A helical minibinder against a Sphingomonas DUF4065 protein

The target was a DUF4065 domain-containing protein from Sphingomonas, and the sequence used may represent one domain of it. Its site spanned helices, strands and loops, mixing nonpolar side chains with polar and charged ones.

Target sequence: MEHSRSDNSLMKAFAPVDAKGLSNLILDWSSKLGVSITPMKLQKLLYYCHADFLIQTGIPLIQQDFEAWEYGPVIPCIFQEFKQHGSNFIETRAYRFNPISCERELATVNDLGNIEDIVRKTFDAYVRYTASTLSNMTHSETGPWAETLRRFSSGSLKGRCIENDVIAKHHRLPLRESLH

Starting binder, 63 residues: MSPKEIFKRLVEEFEKNPDSLSKEEFELFIDVSDYLVFNYKKDSPEYKKVKKEKEIFYDYYLR

Modelled complex:
């Protein structure tokens, strides 16, 4: 079975999306569930939404890169946006510069269209895990974070960017209710 | 100003004195550089230039 970009052309109309916009969507979804989100938990939810989507579709969900930091994958611009909260719950939303209006505006993902169900299913699967549990899961010896650090340490990779091909090869979908 | 012009000016200001950039100017750099990276062809000279400057700014302000 060949996975080509032409087979996913409808999904390409909706992905990749801006990380700030997706963060705000995740925060809104969590708020409706009564689940409070710390900056670390947000980073892990973003990562699993991206990684699961990539495995299932072959298409990157998020425009920005993840880096392999000590406590797992991190998008640096999301770190900058929410770092004021420290280990407390996020009470703000992300803003971005709009190159047309030349003003800062609330970051949005206007329409996920056909991909929303895929992203929402991943969110639902992970949202009730603690940040610590999610972080530990990203440290898997066979996962993308560990592989990136091995390549960086060996000198075969010049930076700590967790590349999408590494995610596609090493990420496994989570075990769910179909577990034993 | 276009996103390219904003990017160039922020890089010039950084090169003169990185401590003169406000938090808001660094956040503007983030947004503009992400916009440019997304719109340039991957691995083009323009893409590589922006990615390189992002590393420099991130090393200074985040790392």
């Amino acid at each position: 079975m060949e996975h080509s970009r032409s087979d996913n052309s409808l999904m390409k109309a909706f992905a990749p999306v801006d990380a700030k916009g997706l963060s705000n969507l995740i925060l809104d979804w969590s708020s409706k569930l009564g689940v409070s989100i710390t900056p670390m938990k947000l980073q892990k939810l973003l990562y699993y939404c991206h990684a699961d989507f990539l495995i299932q579709t072959g298409i990157p969900l998020i425009q920005q890169d993840f880096e392999a930091w000590e406590y797992g994958p991190v998008i640096p611009c999301i770190f900058q946006e929410f770092k004021q909260h420290g280990s407390n719950f996020i009470e703000t939303r992300a803003y971005r510069f709009n190159p047309i209006s030349c003003e800062r505006e609330l970051a949005t993902v206007n329409d996920l269209g056909n991909i929303e169900d895929i992203v929402r299913k991943t969110f639902d699967a992970y949202v009730r895990y603690t940040a610590s549990t999610l972080s530990n899961m990203t440290h898997s010896e066979t996962g993308p974070w560990a592989e990136t650090l091995r390549r960086f340490s060996s000198g075969s990779l010049k930076g700590r960017c967790i590349e999408n091909d590494v995610i596609a090869k090493h990420h496994r979908l989570p075990l769910r209710e179909s577990l034993h | 100003m276009s996103p390219k012009e904003i990017f160039k000016r922020l890089v010039e200001e950084f090169e003169k004195n990185p401590d003169s950039l406000s938090k808001e100017e660094f956040e503007l750099f983030i947004d503009v550089s992400d916009y440019l990276v997304f719109n340039y062809k991957k691995d083009s000279p323009e893409y590589k230039k922006v990615k390189k400057e992002k590393e420099i700014f991130y090393d200074y302000y985040l790392r």

All structures and binding outcomes here were computed, and none was measured experimentally.

At the start, the binder's I6, L28 and V32 gathered around target F97. Its second helix presented D31 to target K20 and R104, and D34 to target Q64, while its third helix and tail reached target D65, E67, P76, F79 and Q80. Each design was made from, and compared with, the best one so far, called the current lead.

The first design, I30->L/D31->L, was predicted to destabilize the complex greatly. On the second helix, D31 had formed salt bridges with target K20 and R104 and a hydrogen bond to the backbone of target F97. Leucine could make neither kind of bond and instead lay against target Y95, R96 and R104. The binder shifted, and position 30 lost its hold on target C77 and Q80. Losing the carboxylate was a plausible cause, although the edits were not separated.

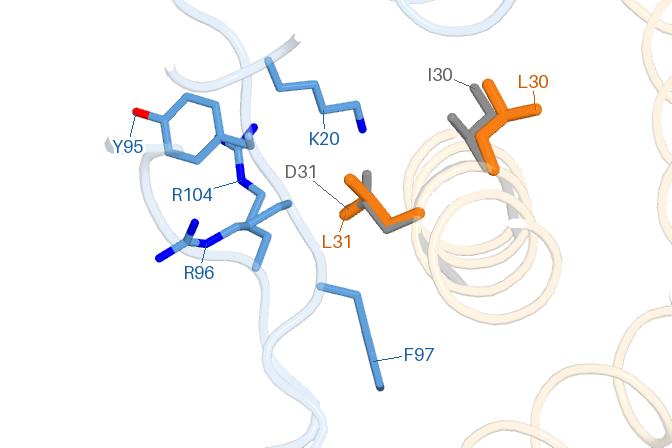
D31->L and I30->L near target K20, R96, F97 and R104, with the old binder laid onto the new pose, old side chains gray, new ones orange and target residues blue. Dashes in these pictures mark polar contacts in a single prediction; some don't hold up in repeat predictions, and the text doesn't count them.

With K51->L/L62->K, computed binding went down sharply. K51, on the third helix, had paired with target D65, and L62, in the tail, had rested on target F79 and Q80. The edits removed a charge from a salt bridge and put one at a packing position. The binder could not be placed reliably, so its new contacts were unknown.

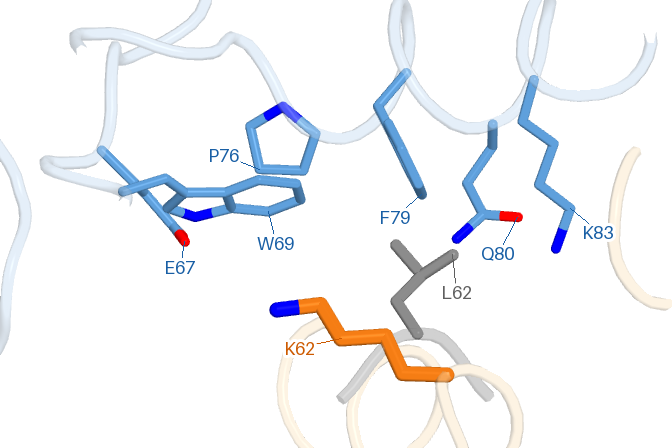
L62->K, with target P76, F79 and Q80 among the residues drawn.

Predicted binding was reduced by P3->T/I30->V. On the first helix, threonine met target P99 more fully than proline had. At binder position 30, valine kept the contact with target C77 but lost Q80, perhaps because it is one carbon shorter than isoleucine.

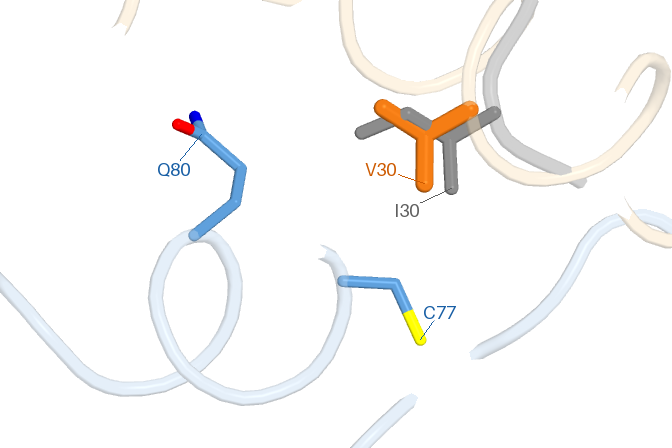
I30->V beside target C77 and Q80.

K23->E/F38->A was predicted to stabilize the complex, and this design became the current lead. On the second helix, K23 had only grazed target Q80, whereas glutamate hydrogen-bonded to it and formed a salt bridge with target K83. Farther along, alanine gave up the phenylalanine's packing against target P16 and Q63, and binder D34 gained a backbone hydrogen bond with Q63. The new charge pairing offered a likely explanation, but either edit could have contributed.

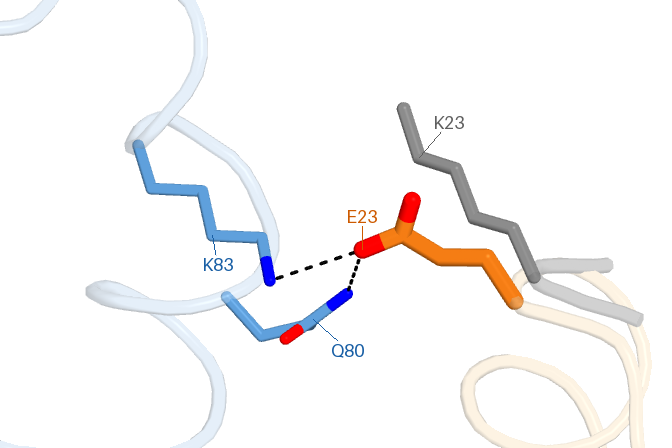
K23->E beside target Q80 and K83.

I6->T/D34->Q was computed to be unfavorable. The smaller, more polar threonine on the first helix no longer held target F97. D34 had made hydrogen bonds with target Q63 and Q64 and a salt bridge with target R96, but the neutral glutamine merely leaned on Q64. Binder I30 also lost target C77, so both polar and nonpolar losses may have mattered.

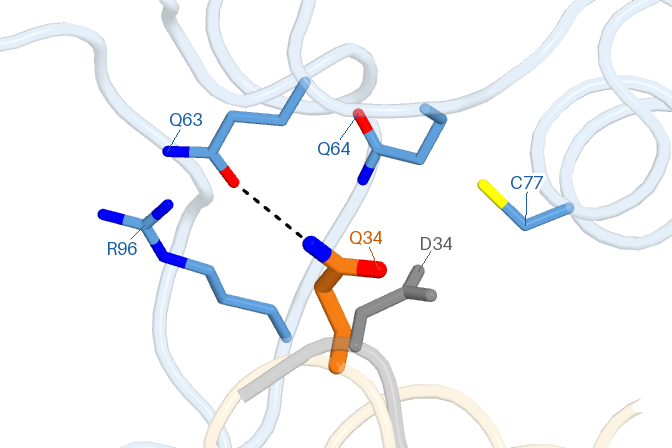
D34->Q among target Q63, Q64, C77 and R96.

For I6->L/E23->Y/K51->N/R63->Y, predicted binding was greatly reduced. The last three edits removed the binder's charged partners for target K83, D65 and E67, while the first reshaped a side chain touching target F97. Lost electrostatic pairing was a reasonable suspect, but no dependable model of the complex emerged to show it.

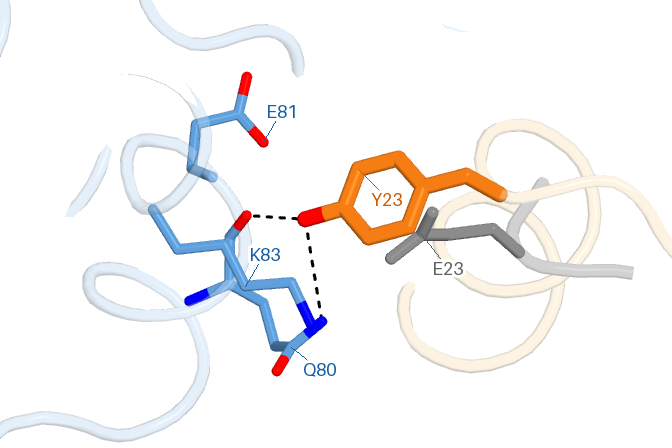
E23->Y, drawn with target Q80, E81 and K83.

Computed binding went up with V37->L/E55->R, and both edits entered the current lead. On the third helix, E55 had sat close to the like charge of target E67. Arginine only brushed target G159 and R160, suggesting relief of repulsion more than a new attachment. Binder position 37 stayed at the fringe of target Q63. Elsewhere, binder Y58 gained a hydrogen bond to the backbone of target C77, while binder I30 eased away from target C77 and Q80.

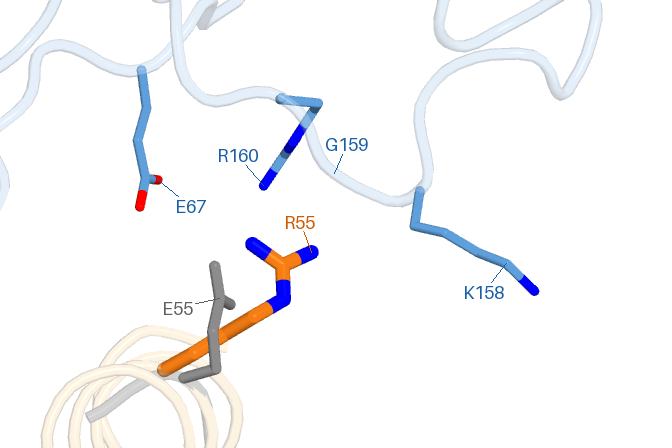
E55->R near target E67, K158, G159 and R160.

E23->Q/L62->I was predicted to destabilize the complex. Glutamine, similar to glutamate in size but uncharged, lost the salt bridge to target K83 and the hydrogen bond to target Q80. In the tail, isoleucine kept target P76 but exchanged target F79 for Q80. Binder E27 also let go of Q80, and new contacts with target F97 and I100 evidently did not compensate.

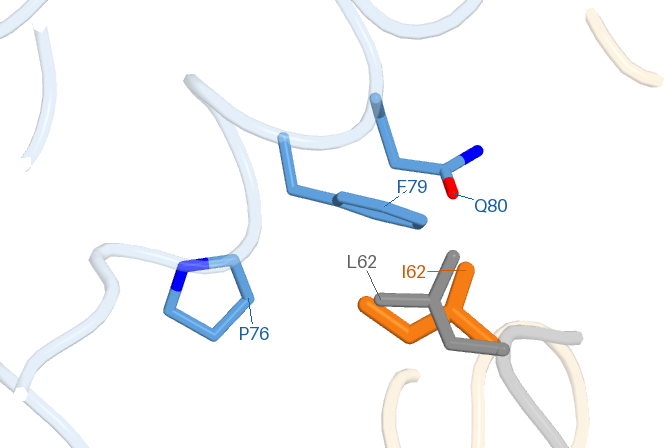
L62->I beside target P76, F79 and Q80.

D31->F/Y58->R was computed to be strongly unfavorable. D31 had bonded to target K20 and the F97 backbone, which a phenyl ring could not do in the same way. Y58 had covered target P76 and bonded to the C77 backbone, and arginine lacked its aromatic face. The binder's placement became too uncertain to tell which change mattered more.

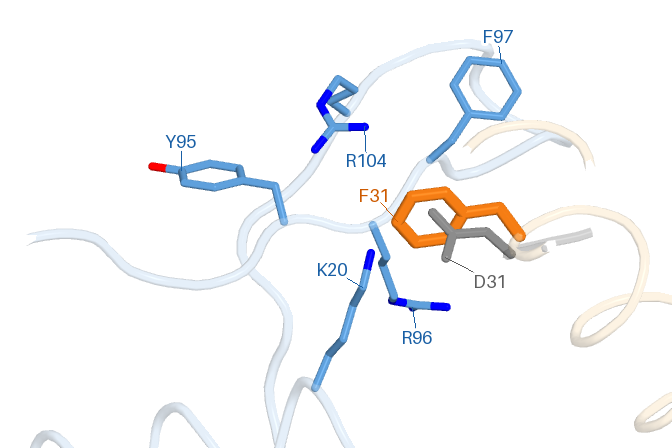
D31->F, drawn with target K20, Y95, R96, F97 and R104.

Computed binding went down steeply with R55->H/L62->K. Histidine, like the arginine before it, made only glancing contacts, now with target E67 and G159. The clearer change was in the tail, where leucine had nestled against target P76 and F79 and lysine found no lasting partner. That nonpolar patch probably suited a charged side chain poorly.

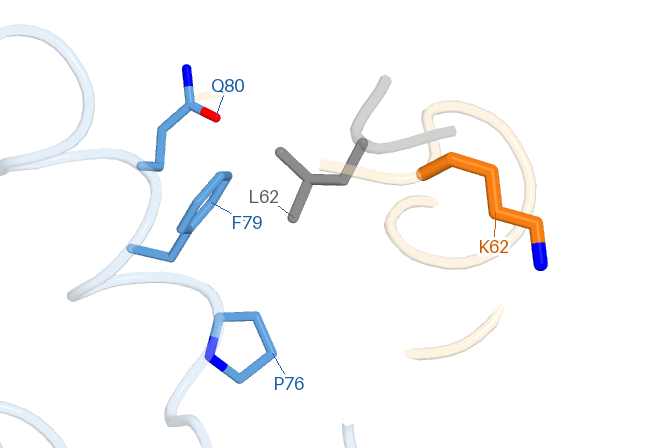
L62->K near target P76, F79 and Q80.

With I30->V/A38->L, predicted binding was reduced. Binder position 30 touched target C77 only lightly before and after. Leucine at 38 restored packing against target Q63, but binder Y58 lost its hydrogen bond to the C77 backbone. Added bulk may have altered how the binder sat, although the valine could also have been responsible.

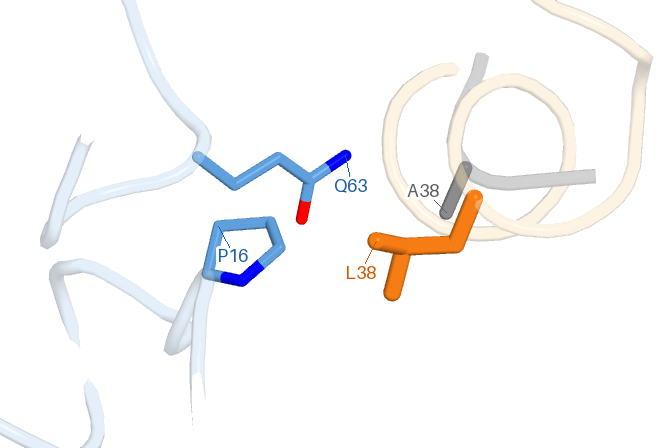
A38->L beside target P16 and Q63.

E27->I/V32->T left predicted binding essentially unchanged, and the current lead stood. On the second helix, position 27 traded its hydrogen bond to target Q80 for a faint contact with target K20, and position 32 loosened against target F97. Neither original contact appeared essential.

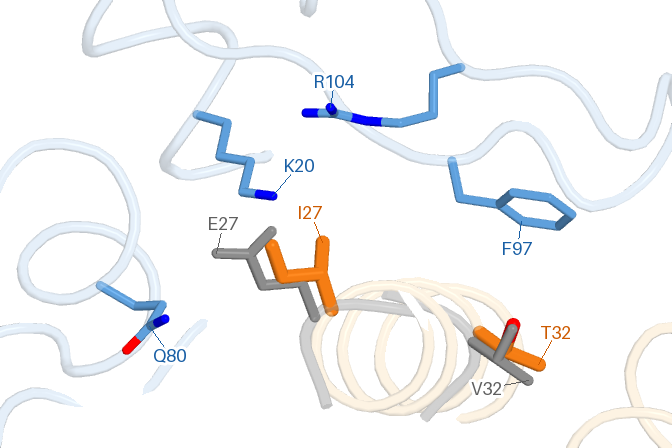
E27->I and V32->T with target K20, Q80, F97 and R104.

I6->V/E27->M/I30->F/R55->T was predicted to destabilize the complex severely. The binder moved, and its residue 6 left target F97 for C102. M27 lay against target Q80 and R104, F30 also met Q80, and T55 had no stable partner. Binder E23 lost its salt bridge to target K83, while binder F26 and D31 lost their packing against target Q80 and R96, respectively. Crowding around Q80 may have driven the shift.

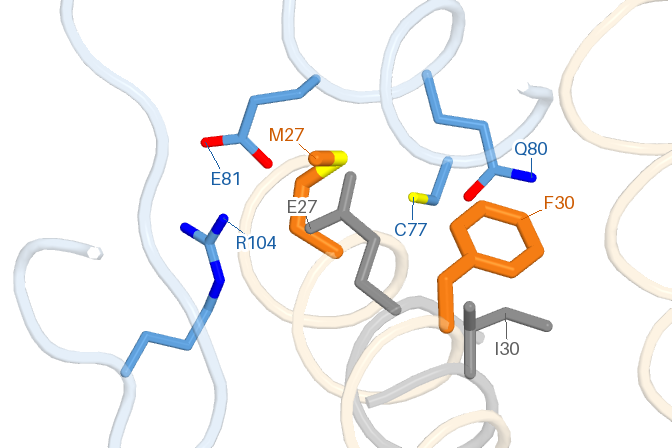
E27->M and I30->F with target C77, Q80, E81 and R104.

Predicted binding stayed about level with E27->D/Y58->W, which was not kept. The shorter acid scarcely reached target Q80. Tryptophan spread over target P76, C77 and Q80 without the tyrosine's hydrogen bond to the backbone. Binder Y61 engaged Q80 as binder F26 left it, and binder L62 reached target W69, so gains and losses seemed to cancel.

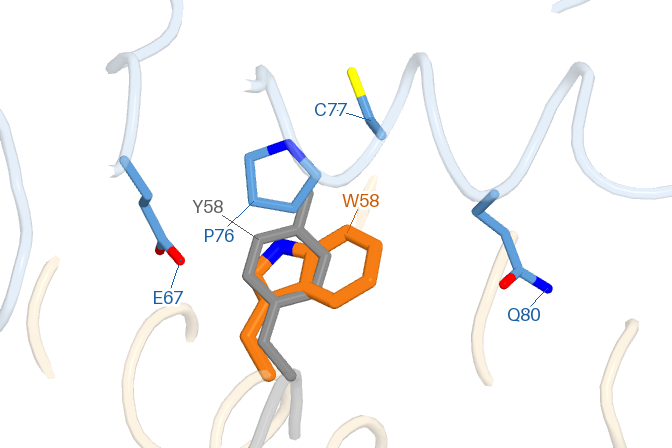
Y58->W among target E67, P76, C77 and Q80.

F7->V/S33->A/K49->R/Y61->F made no appreciable difference to computed binding, and the current lead was retained. These positions were spread across all three helices, and none held a persistent contact with the target before or after, which probably explained the tolerance.

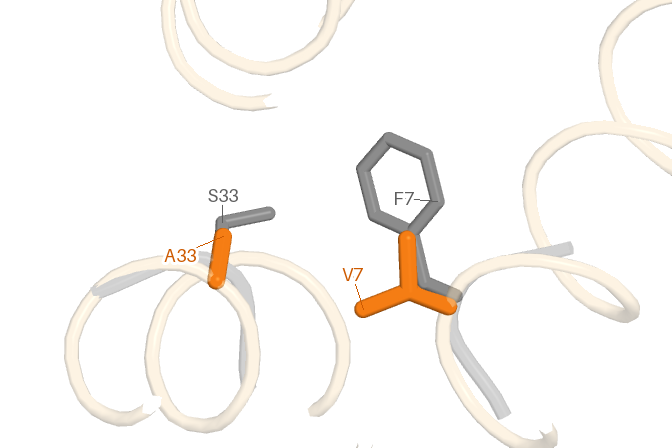
F7->V and S33->A, with no target residue close enough to be drawn.

Predicted binding was improved by F7->A/E27->V/L28->I/V32->T, and all four edits were kept. Binder position 7 still made no lasting target contact, V27 only skimmed target K20 and Q80 where glutamate had bonded to Q80, and I28 preserved the contact with target F97. Residue 32 moved from target F97 to P99, while binder P3 and I6 gained target I100 and P99, respectively. A smaller residue 7 may have let the first helix settle against this target loop, but no design isolated that effect.

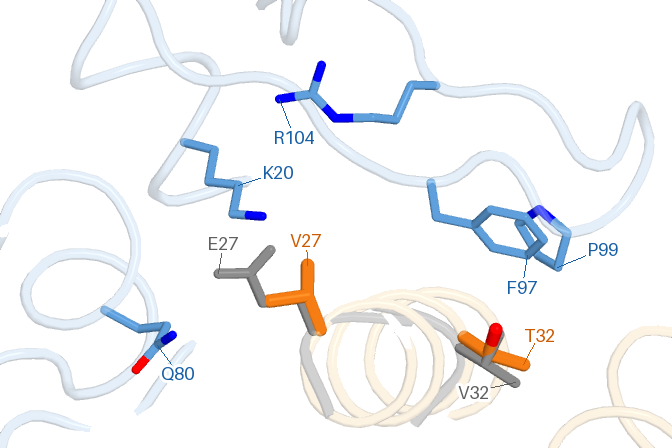
E27->V and V32->T with target K20, Q80, F97, P99 and R104.

This design was the best overall, with predicted binding greatly improved over the start and a confidently modelled interface. It carried F7->A/K23->E/E27->V/L28->I/V32->T/V37->L/F38->A/E55->R.

Final binder: MSPKEIAKRLVEEFEKNPDSLSEEEFVIFIDTSDYLLANYKKDSPEYKKVKKEKRIFYDYYLR

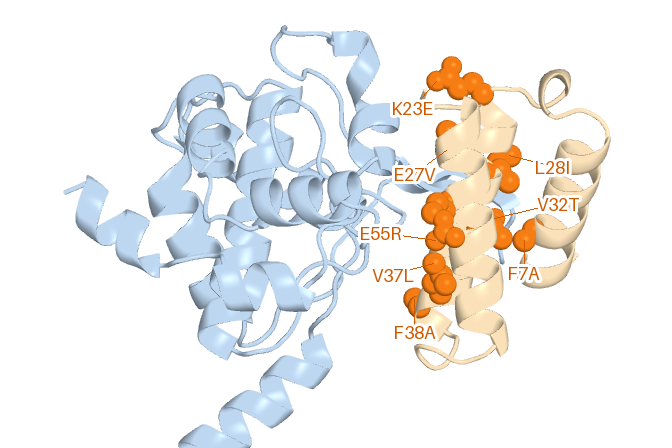
The whole final complex, with the target pale blue, the binder pale orange and side chains that differ from the start shown as orange spheres.

The predictions favored a binder that covered two nonpolar patches. Binder P3, I6, I28, T32 and Y35 supplied compact side chains and an aromatic ring around target F97, P99 and I100. At target P76 and F79, the preference was for an aromatic residue at binder position 58 and leucine at 62. Acidic side chains carried much of the polar interface: binder E23 for target Q80 and K83, D31 for target K20 and the F97 backbone, and D34 for target Q63 and Q64. Binder K51 added a positive partner for target D65, and binder F26 rested on target Q80.

Because every design combined edits, these preferences remained inferences. The predictions argued against neutralizing the binder's acids at 23, 31 and 34, placing lysine at 62, replacing isoleucine at 6 or 30, keeping bulk at 38, or setting an acid at 55 opposite target E67.